# Substitutions in a minibinder against a bdelloid cupin domain

The target was a cupin type-1 domain-containing protein from Bdelloidea: MTVGFLGPCGLNLPHTHPRATEINFSVDGTLRAGFFQENGATFIMTELKPNQATVFPQGAIHFEQNIGCKPAKFVAAFNHEDPGVLTIANSFIGQLPADIVQASLGGELSAEEFEQLKSAIPANVALGVEECLIRCGLKKKPEPKKYDADDAEYRK

We began with this 65-residue minibinder: MLTRRERRMVRVVLELQRMLVQLEDLVNPNPKESKMLIIDVEEEEGDDDDDEIRITIEILRAPSN

Modelled complex:
């Protein structure tokens, strides 16, 4: 049994538990949680309010997101004493050979772009999705793109 | 020393963990047809010693196209 904490908008990155099925119980806060088990399976997601739980089947790629502006707390329980963790972004981008990853992503990333992506990946928790960060006042809303008329602005 | 709320949380999670085989069977008899559980835990007001808990299980299915 593991107690987890997610700050405002906090995102437990997509991951699997190789050796266990997980029960996830929200103690405080509302968690957006979803999963899919394999190629061809449909992604499914729900919101877990306090005192609600769900099940992530063994091996399923899943995540939890605190969609609130206050810290959230959850408890995870497993049917194995050593569930394991495979964080998708860190394993795929961070541990596989760069040429394999670049090919898998369509070959459009330069070596420099790939290294920037790799260095930017959080270990297991991200600050949150941009929509939430803006909504909770943790990130500034991007300035709307202004129309740049071909008038005084083109002073040569 | 655990608080009353913390003891309740542990009891709820341990009970759900004991049910895990049955809960897992509800989620995915077919992994291609994703189903997700919403397990509601309610406290019923107890008289003296402990609150009773009520567990309600809803099965959510992915939207069809």
């Amino acid at each position: 049994m593991t107690v987890g904490f997610l700050g405002p908008c906090g995102l437990n990155l997509p991951h699997t538990h190789p050796r266990a099925t997980e029960i996830n119980f929200s103690v405080d806060g509302t968690l957006r949680a979803g999963f899919f088990q394999e190629n061809g399976a449909t992604f499914i997601m729900t919101e877990l309010k306090p005192n609600q739980a769900t099940v992530f089947p063994q091996g399923a790629i899943h995540f939890e997101q605190n969609i609130g502006c206050k810290p959230a707390k959850f408890v995870a329980a497993f049917n194995h004493e050593d569930p394991g963790v495979l964080t998708i972004a860190n394993s795929f981008i961070g541990q596989l050979p760069a040429d394999i990853v670049q090919a898998s992503l369509g070959g459009e990333l330069s070596a420099e772009e790939f290294e920037q992506l790799k260095s930017a990946i959080p270990a297991n928790v991200a600050l949150g999705v941009e929509e939430c960060l803006i909504r909770c006042g943790l990130k500034k809303k991007p300035e709307p793109k202004k129309y740049d008329a071909d008038d005084a602005e083109y002073r040569k | 020393m655990l608080t009353r709320r913390e003891r309740r949380m542990v009891r709820v999670v341990l009970e759900l963990q004991r049910m895990l085989v049955q809960l897992e069977d509800l989620v995915n008899p077919n992994p291609k047809e994703s189903k997700m559980l919403i397990i509601d835990v309610e406290e019923e007001e107890g008289d003296d010693d402990d609150d009773e808990i009520r567990i309600t299980i809803e099965i959510l299915r992915a939207p069809s196209n």

The site lay mostly on the target's strands. The binder's helix covered a hydrophobic stretch including target I23, F25 and V75, while its first strand hydrogen-bonded along target N51, A53 and T54. Every structure and effect here came from a structural model, so take them as likely but unverified predictions. Each design was built on the best design so far, and only improvements were kept.

## V13L and L37M

Binder V13 rested against target M1, F25 and V75, and L37's backbone bonded to target T54. What V13L and L37M did to predicted binding was reduce it sharply. L13 lost target F25, M37 reached target V55, and binder E24 left target T21. The larger leucine may have displaced the helix.

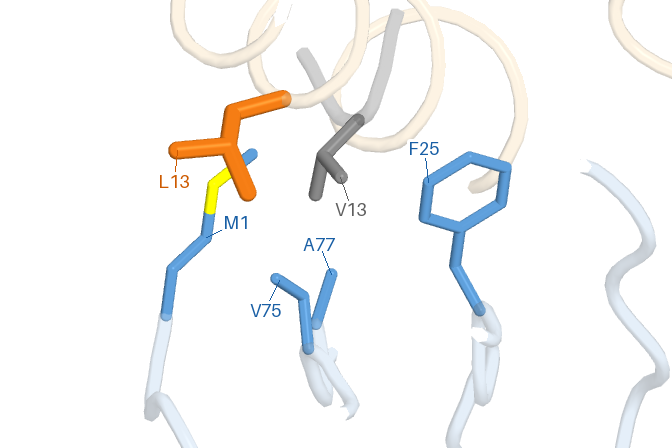
V13L, with the old side chain gray, the new one orange, and target M1, F25, V75 and A77 blue. The close-ups each come from a single predicted structure, whose polar contacts are dashed; a bond that most other predictions lack is treated as absent in the text.

## M9F, L20F, K32E and I39G

Back in the starting design, M9 touched target V27 and V75, L20 sat by target I23, K32 paired with target E38, and I39 met target A53. Basically, these substitutions pushed predicted binding far downward. F9 lost target V75, F20 lost target T21 and N79, E32 gave up the salt bridge, and G39 kept only its backbone bond. Any of these losses could have contributed.

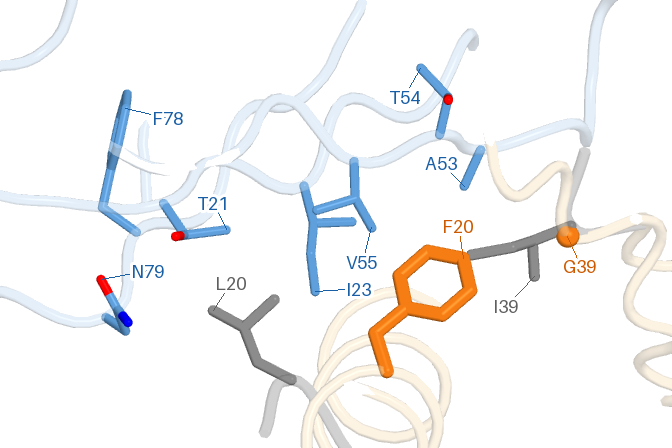
L20F and I39G with target T21, I23, A53, V55 and N79.

## D40T and V41I

On the binder's first strand, D40 hydrogen-bonded to target Q52, and V41 touched target F25. Incorporating D40T and V41I boosted predicted affinity. Both positions kept their partners, while binder E6 gained a salt bridge to target K73 and binder R5 lost one to target D28. Isoleucine perhaps filled the space beside F25 better, though the contacts didn't settle it. Both substitutions were carried forward.

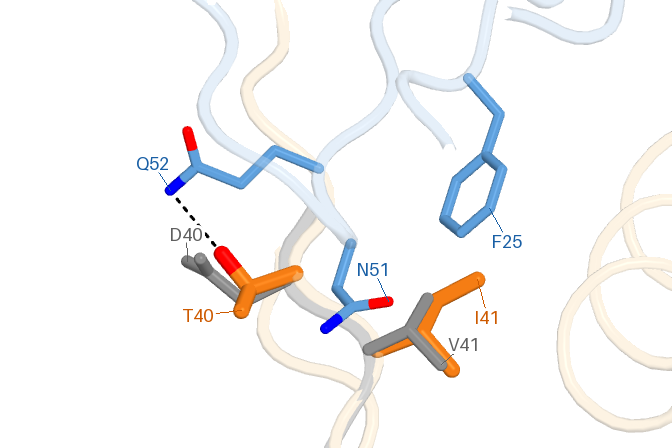
D40T and V41I with target F25, N51 and Q52.

## S34P and E45G

Binder S34, in a loop, bonded to the backbone of target T42, while E45 had no lasting partner. The call for S34P with E45G was that predicted binding stayed flat. Proline lost the hydrogen bond but reached target F35, plausibly an even trade.

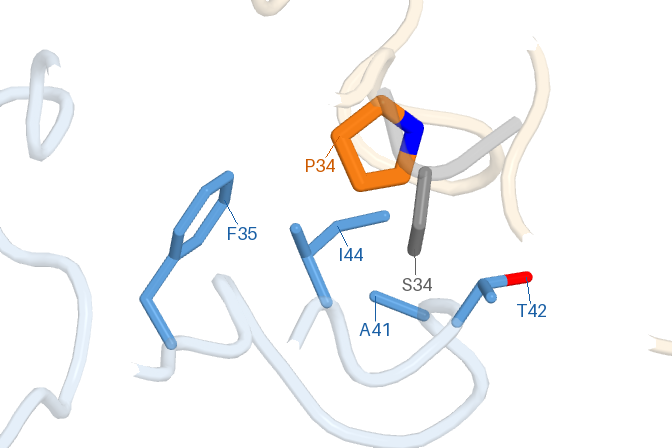
S34P with target F35, T42 and I44.

## M1L and Q17R

Binder M1's backbone bonded to target K73, and Q17 bonded to target F78's backbone. With M1L and Q17R, modelled binding was on par with the best design so far. L1 added target F5. R17 lost its hydrogen bond but stayed against target A77 and F78, suggesting that bond was dispensable.

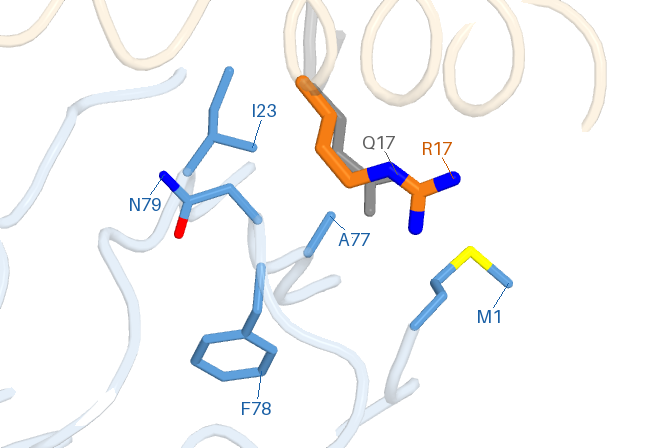
Q17R with target A77, F78 and N79.

## M36L and L37S

Now consider binder M36, nestled among target A33, F35, I44, M45, T46 and T54, while neighboring L37 touched target V55. The predicted consequence of M36L and L37S was weaker binding. L36 fell short of target A33 and T54, and S37 lost V55. Reduced hydrophobic contact at either position could explain it.

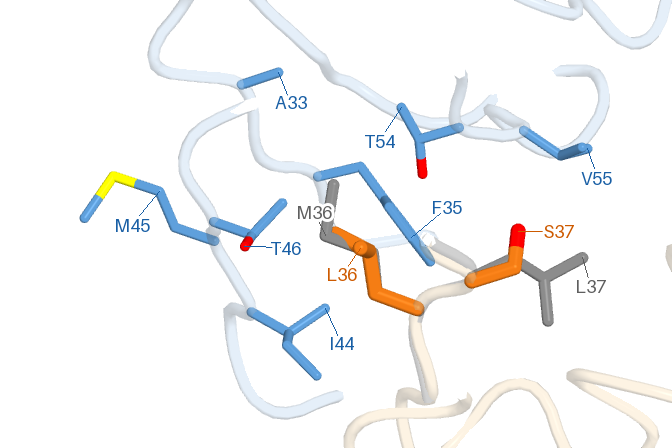
M36L and L37S with target A33, F35, T54 and V55.

## L2F, L20M, K32V and M36I

Binder L2 touched target K73, L20 sat amid target T21, I23 and V55, K32 now only brushed a target loop, and M36 filled its pocket. What these substitutions did was lower predicted binding. F2 added target V3, V27 and V75, but M20 lost target E22 and V55, and I36 missed target A33 and T54. V32 stayed peripheral. Branched isoleucine may have fitted the pocket poorly.

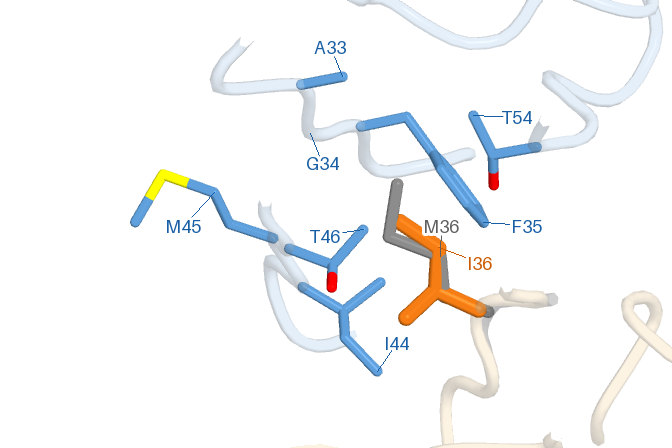
M36I with target A33, F35, I44 and T54.

## E6Q, M36Y, I39V and I41V

Binder E6 paired with target K73, M36 occupied its pocket, and I39 and I41 touched target A53 and F25. In short, this combination pushed predicted binding downward. Q6 lost the salt bridge and Y36 lost target A33, M45 and T54, while both valines kept their partners. The rigid ring was a plausible culprit, though it wasn't tested alone.

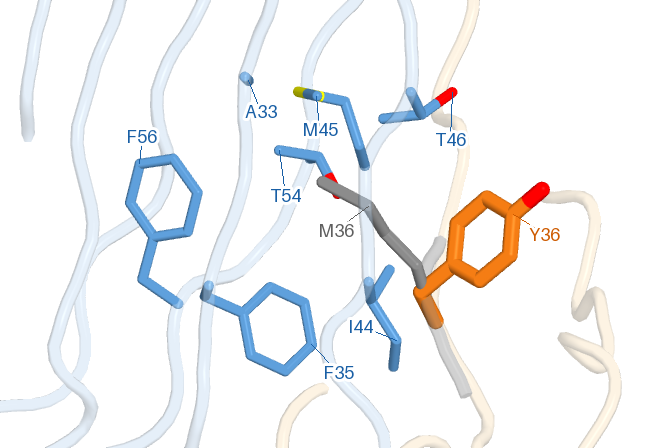
M36Y with target F35, I44, T46 and T54.

## M1Q, E24Q, M36Q and I38H

Binder M1 and E24 bonded to target K73 and T21, while M36 and I38 flanked target T46. Incorporating these substitutions left predicted affinity about unchanged. Q1 kept its bond, and Q24, Q36 and H38 gained hydrogen bonds to the backbones of target Q58, M45 and E47, respectively. Those may have offset Q36's reduced hydrophobic contact.

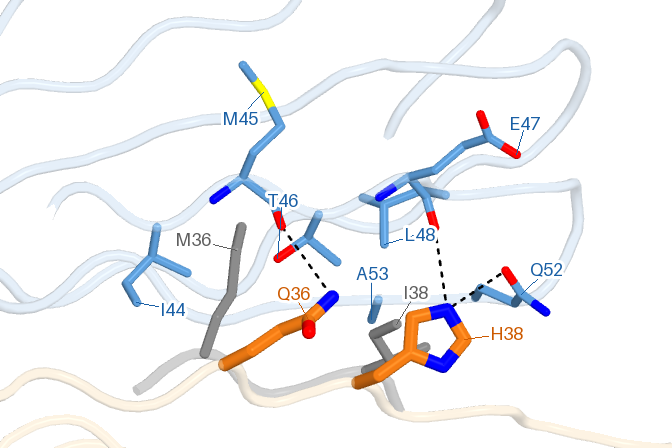
M36Q and I38H with target M45, T46, E47 and Q52.

## M9R, L14T, K35E and L37Y

Binder M9, L14 and L37 touched target F25, M1 and V55, respectively, and K35 grazed target F35 and I44. Here the call was that predicted binding fell steeply. R9 added a bond to target N51, Y37 kept its partners, and E35 remained marginal. But T14 lost contact and binder L20 left target T21, E22 and I23, suggesting a shifted helix.

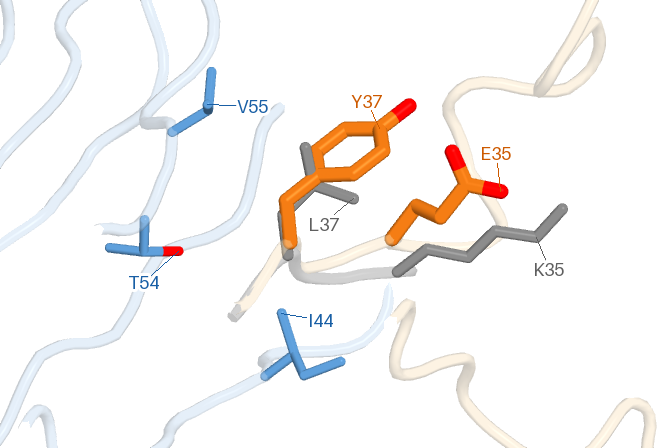
L37Y and K35E with target I44, T54 and V55.

## M9L, E24M, K32D and L37F

Binder M9 met target F25, E24 bonded to target T21, K32 skimmed a target loop, and L37 met target V55. With these substitutions, modelled binding was far looser than in the best design so far. L9 left F25 and M24 lost the hydrogen bond, while D32 and F37 changed little. The helix probably lost anchoring toward both ends.

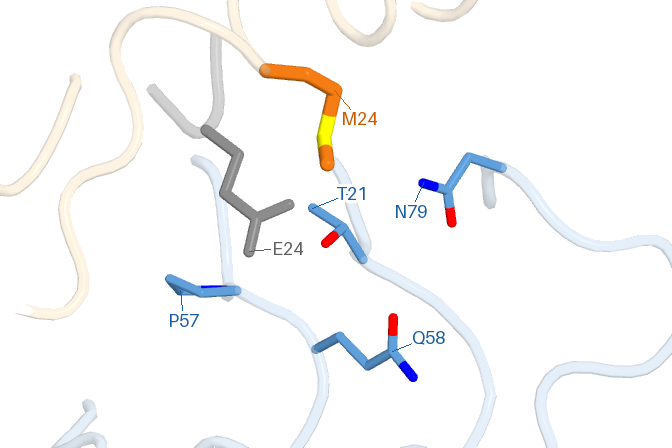
E24M with target T21, P57 and Q58.

## L2F and S34P

Binder L2 leaned on target K73, and S34 bonded to target T42. As for the consequences of L2F with S34P, predicted binding held. F2 added target V3 and V75, and P34 reached target F35, but binder M36 slipped from target A33 and T54. Gains and losses may have cancelled.

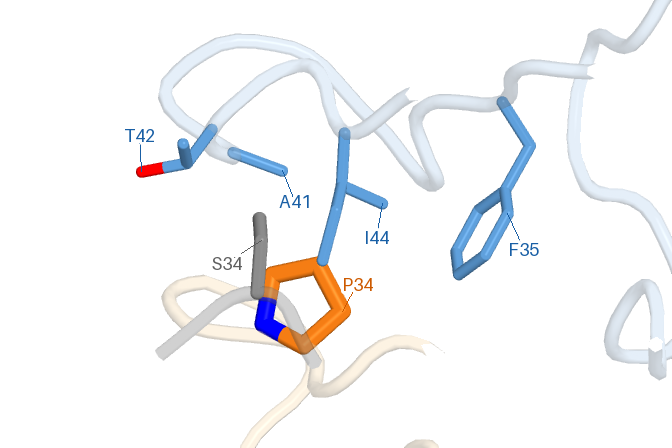
S34P with target F35, A41, T42 and I44.

## M9S, V10A, Q17L and L37T

Binder M9, V10, Q17 and L37 touched target F25, M1, F78 and V55, respectively. What this design did to predicted binding was cut it severely. All those contacts disappeared, although L17 stayed against target A77. The smaller side chains probably left the hydrophobic surface poorly covered.

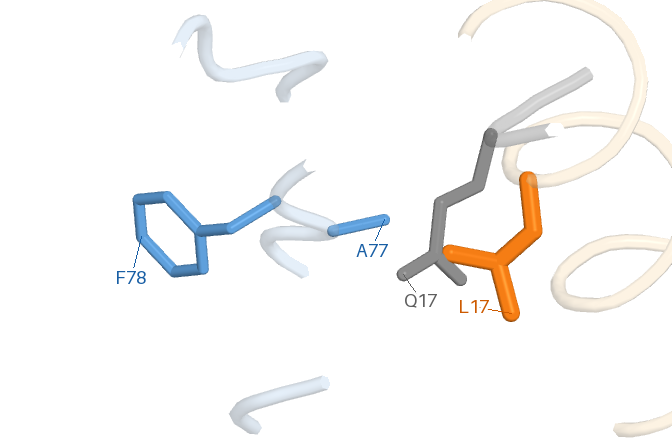
Q17L with target A77 and F78.

## L20M, L23A, M36F and L60V

Binder L20 and L23 shared target V55, M36 sat in its pocket, and L60 brushed target I44 and T46. Basically, these substitutions drove predicted binding far down. F36 actually added target G34 and F56, and V60 stayed marginal. However, M20 retained only target I23 and V55, and A23 lost contact. A fuller pocket apparently couldn't rescue a loosened helix.

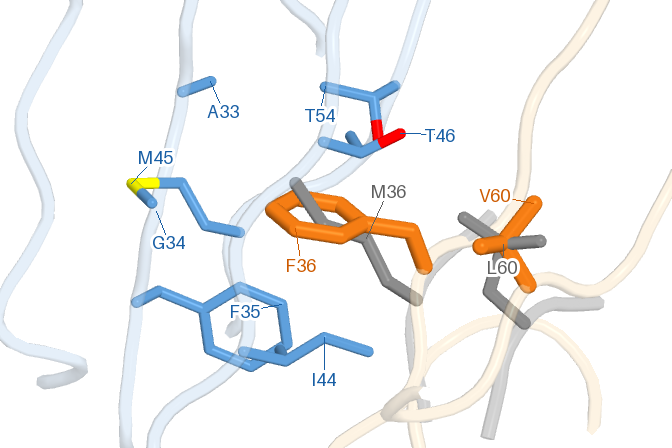
M36F and L60V with target G34, F35, I44 and T46.

## M9Q and S34P

Binder M9 rested on target F25, and S34 bonded to target T42. Incorporating M9Q and S34P left predicted affinity essentially unaltered. Q9 kept F25 and hydrogen-bonded to target N51, while P34 again traded its bond for target F35. Glutamine's methionine-like reach may have made it an adequate stand-in.

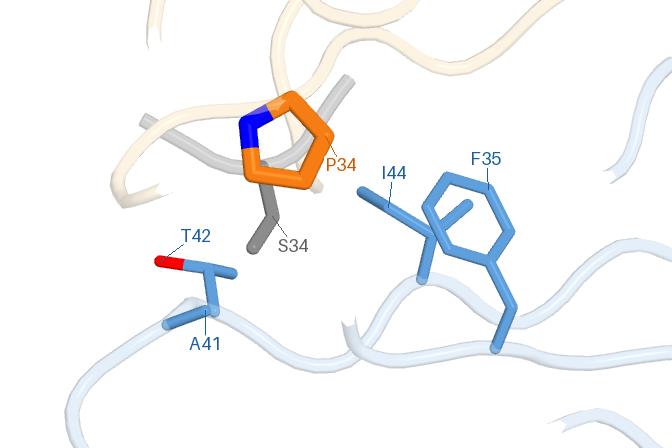
S34P with target F35, T42 and I44.

## L2E and Q17T

Binder L2 lay along target K73, and Q17 bonded to target F78. The call for L2E and Q17T was that predicted binding went down. E2 formed no lasting contact despite the nearby lysine, and binder M1 lost its bond to K73. T17 lost its hydrogen bond too, but so had R17 without evident cost, making position 2 the likelier cause.

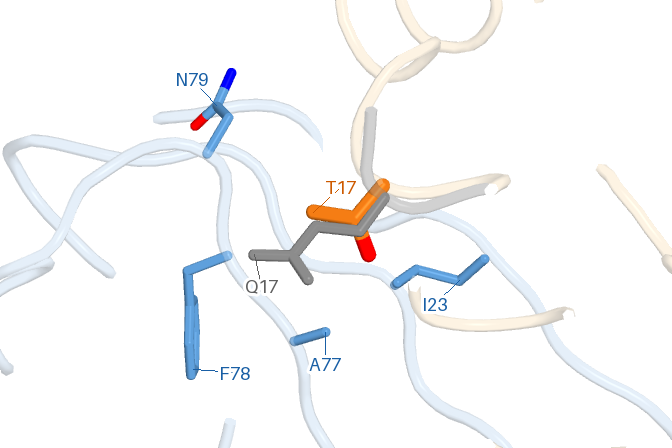
Q17T with target I23, A77 and F78.

## L2F, E6Q, V10I and V21D

Binder L2 and E6 met target K73, V10 touched target M1, and V21 grazed target N79. With these substitutions, modelled binding was tighter than in the best design so far. F2 added target V3 and V27, I10 added target V27 and V75, and D21 hydrogen-bonded to N79. Together, these probably outweighed Q6's lost salt bridge. All four were carried forward.

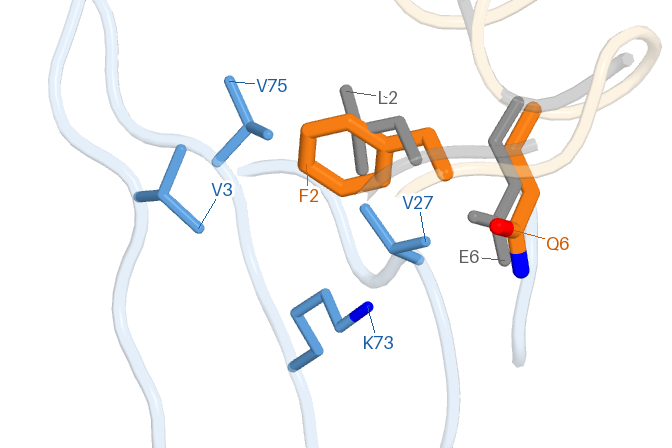
L2F and E6Q with target V3, V27, K73 and V75.

## Q17A and S64D

Binder Q17 touched target A77 and F78, while S64 had no lasting partner. As for the consequences of Q17A and S64D, predicted binding held. A17 only brushed target I23 and A77, and D64 stayed unengaged, suggesting that glutamine had contributed little.

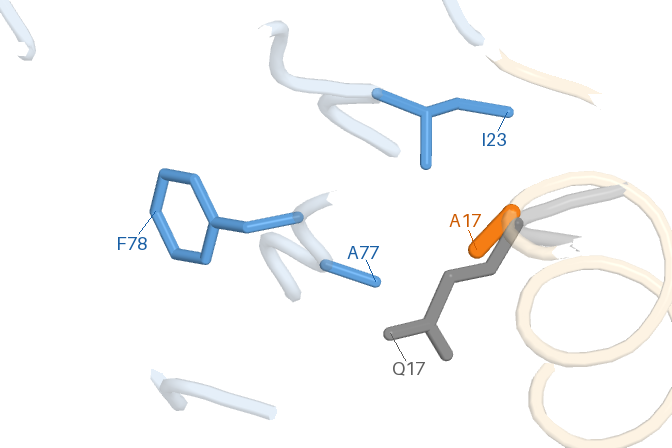
Q17A with target I23, A77 and F78.

## The resulting design and the target's preferences

The best design overall carried L2F, E6Q, V10I, V21D, D40T and V41I, and was predicted to bind far better than the starting one: MFTRRQRRMIRVVLELQRMLDQLEDLVNPNPKESKMLIITIEEEEGDDDDDEIRITIEILRAPSN

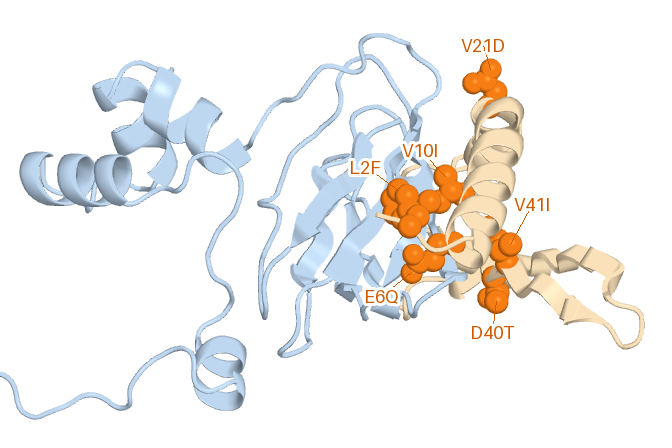
The final complex, with the target pale blue, the binder pale orange, and side chains that differ from the start as orange spheres.

The predictions favored a binder that covered the target's hydrophobic strands: F2 and I10 around target V27, V13 against target F25, and L20 and L23 by target V55. At the edge, they favored hydrogen-bonding side chains at binder positions 21 and 24, facing target N79 and T21. Along the binder's first strand, they favored flexible M36 in the pocket by target F35 and I44, L37 on target V55, T40 by target Q52, and I41 on target F25.

As for what to avoid, every design that replaced binder L20 or L37 was predicted to bind worse, as were those with glutamate at 2 or leucine at 13. At positions 9 and 36, only glutamine stood in for methionine without a predicted loss. Because substitutions always came in groups, these lessons remained inferences about the individual positions.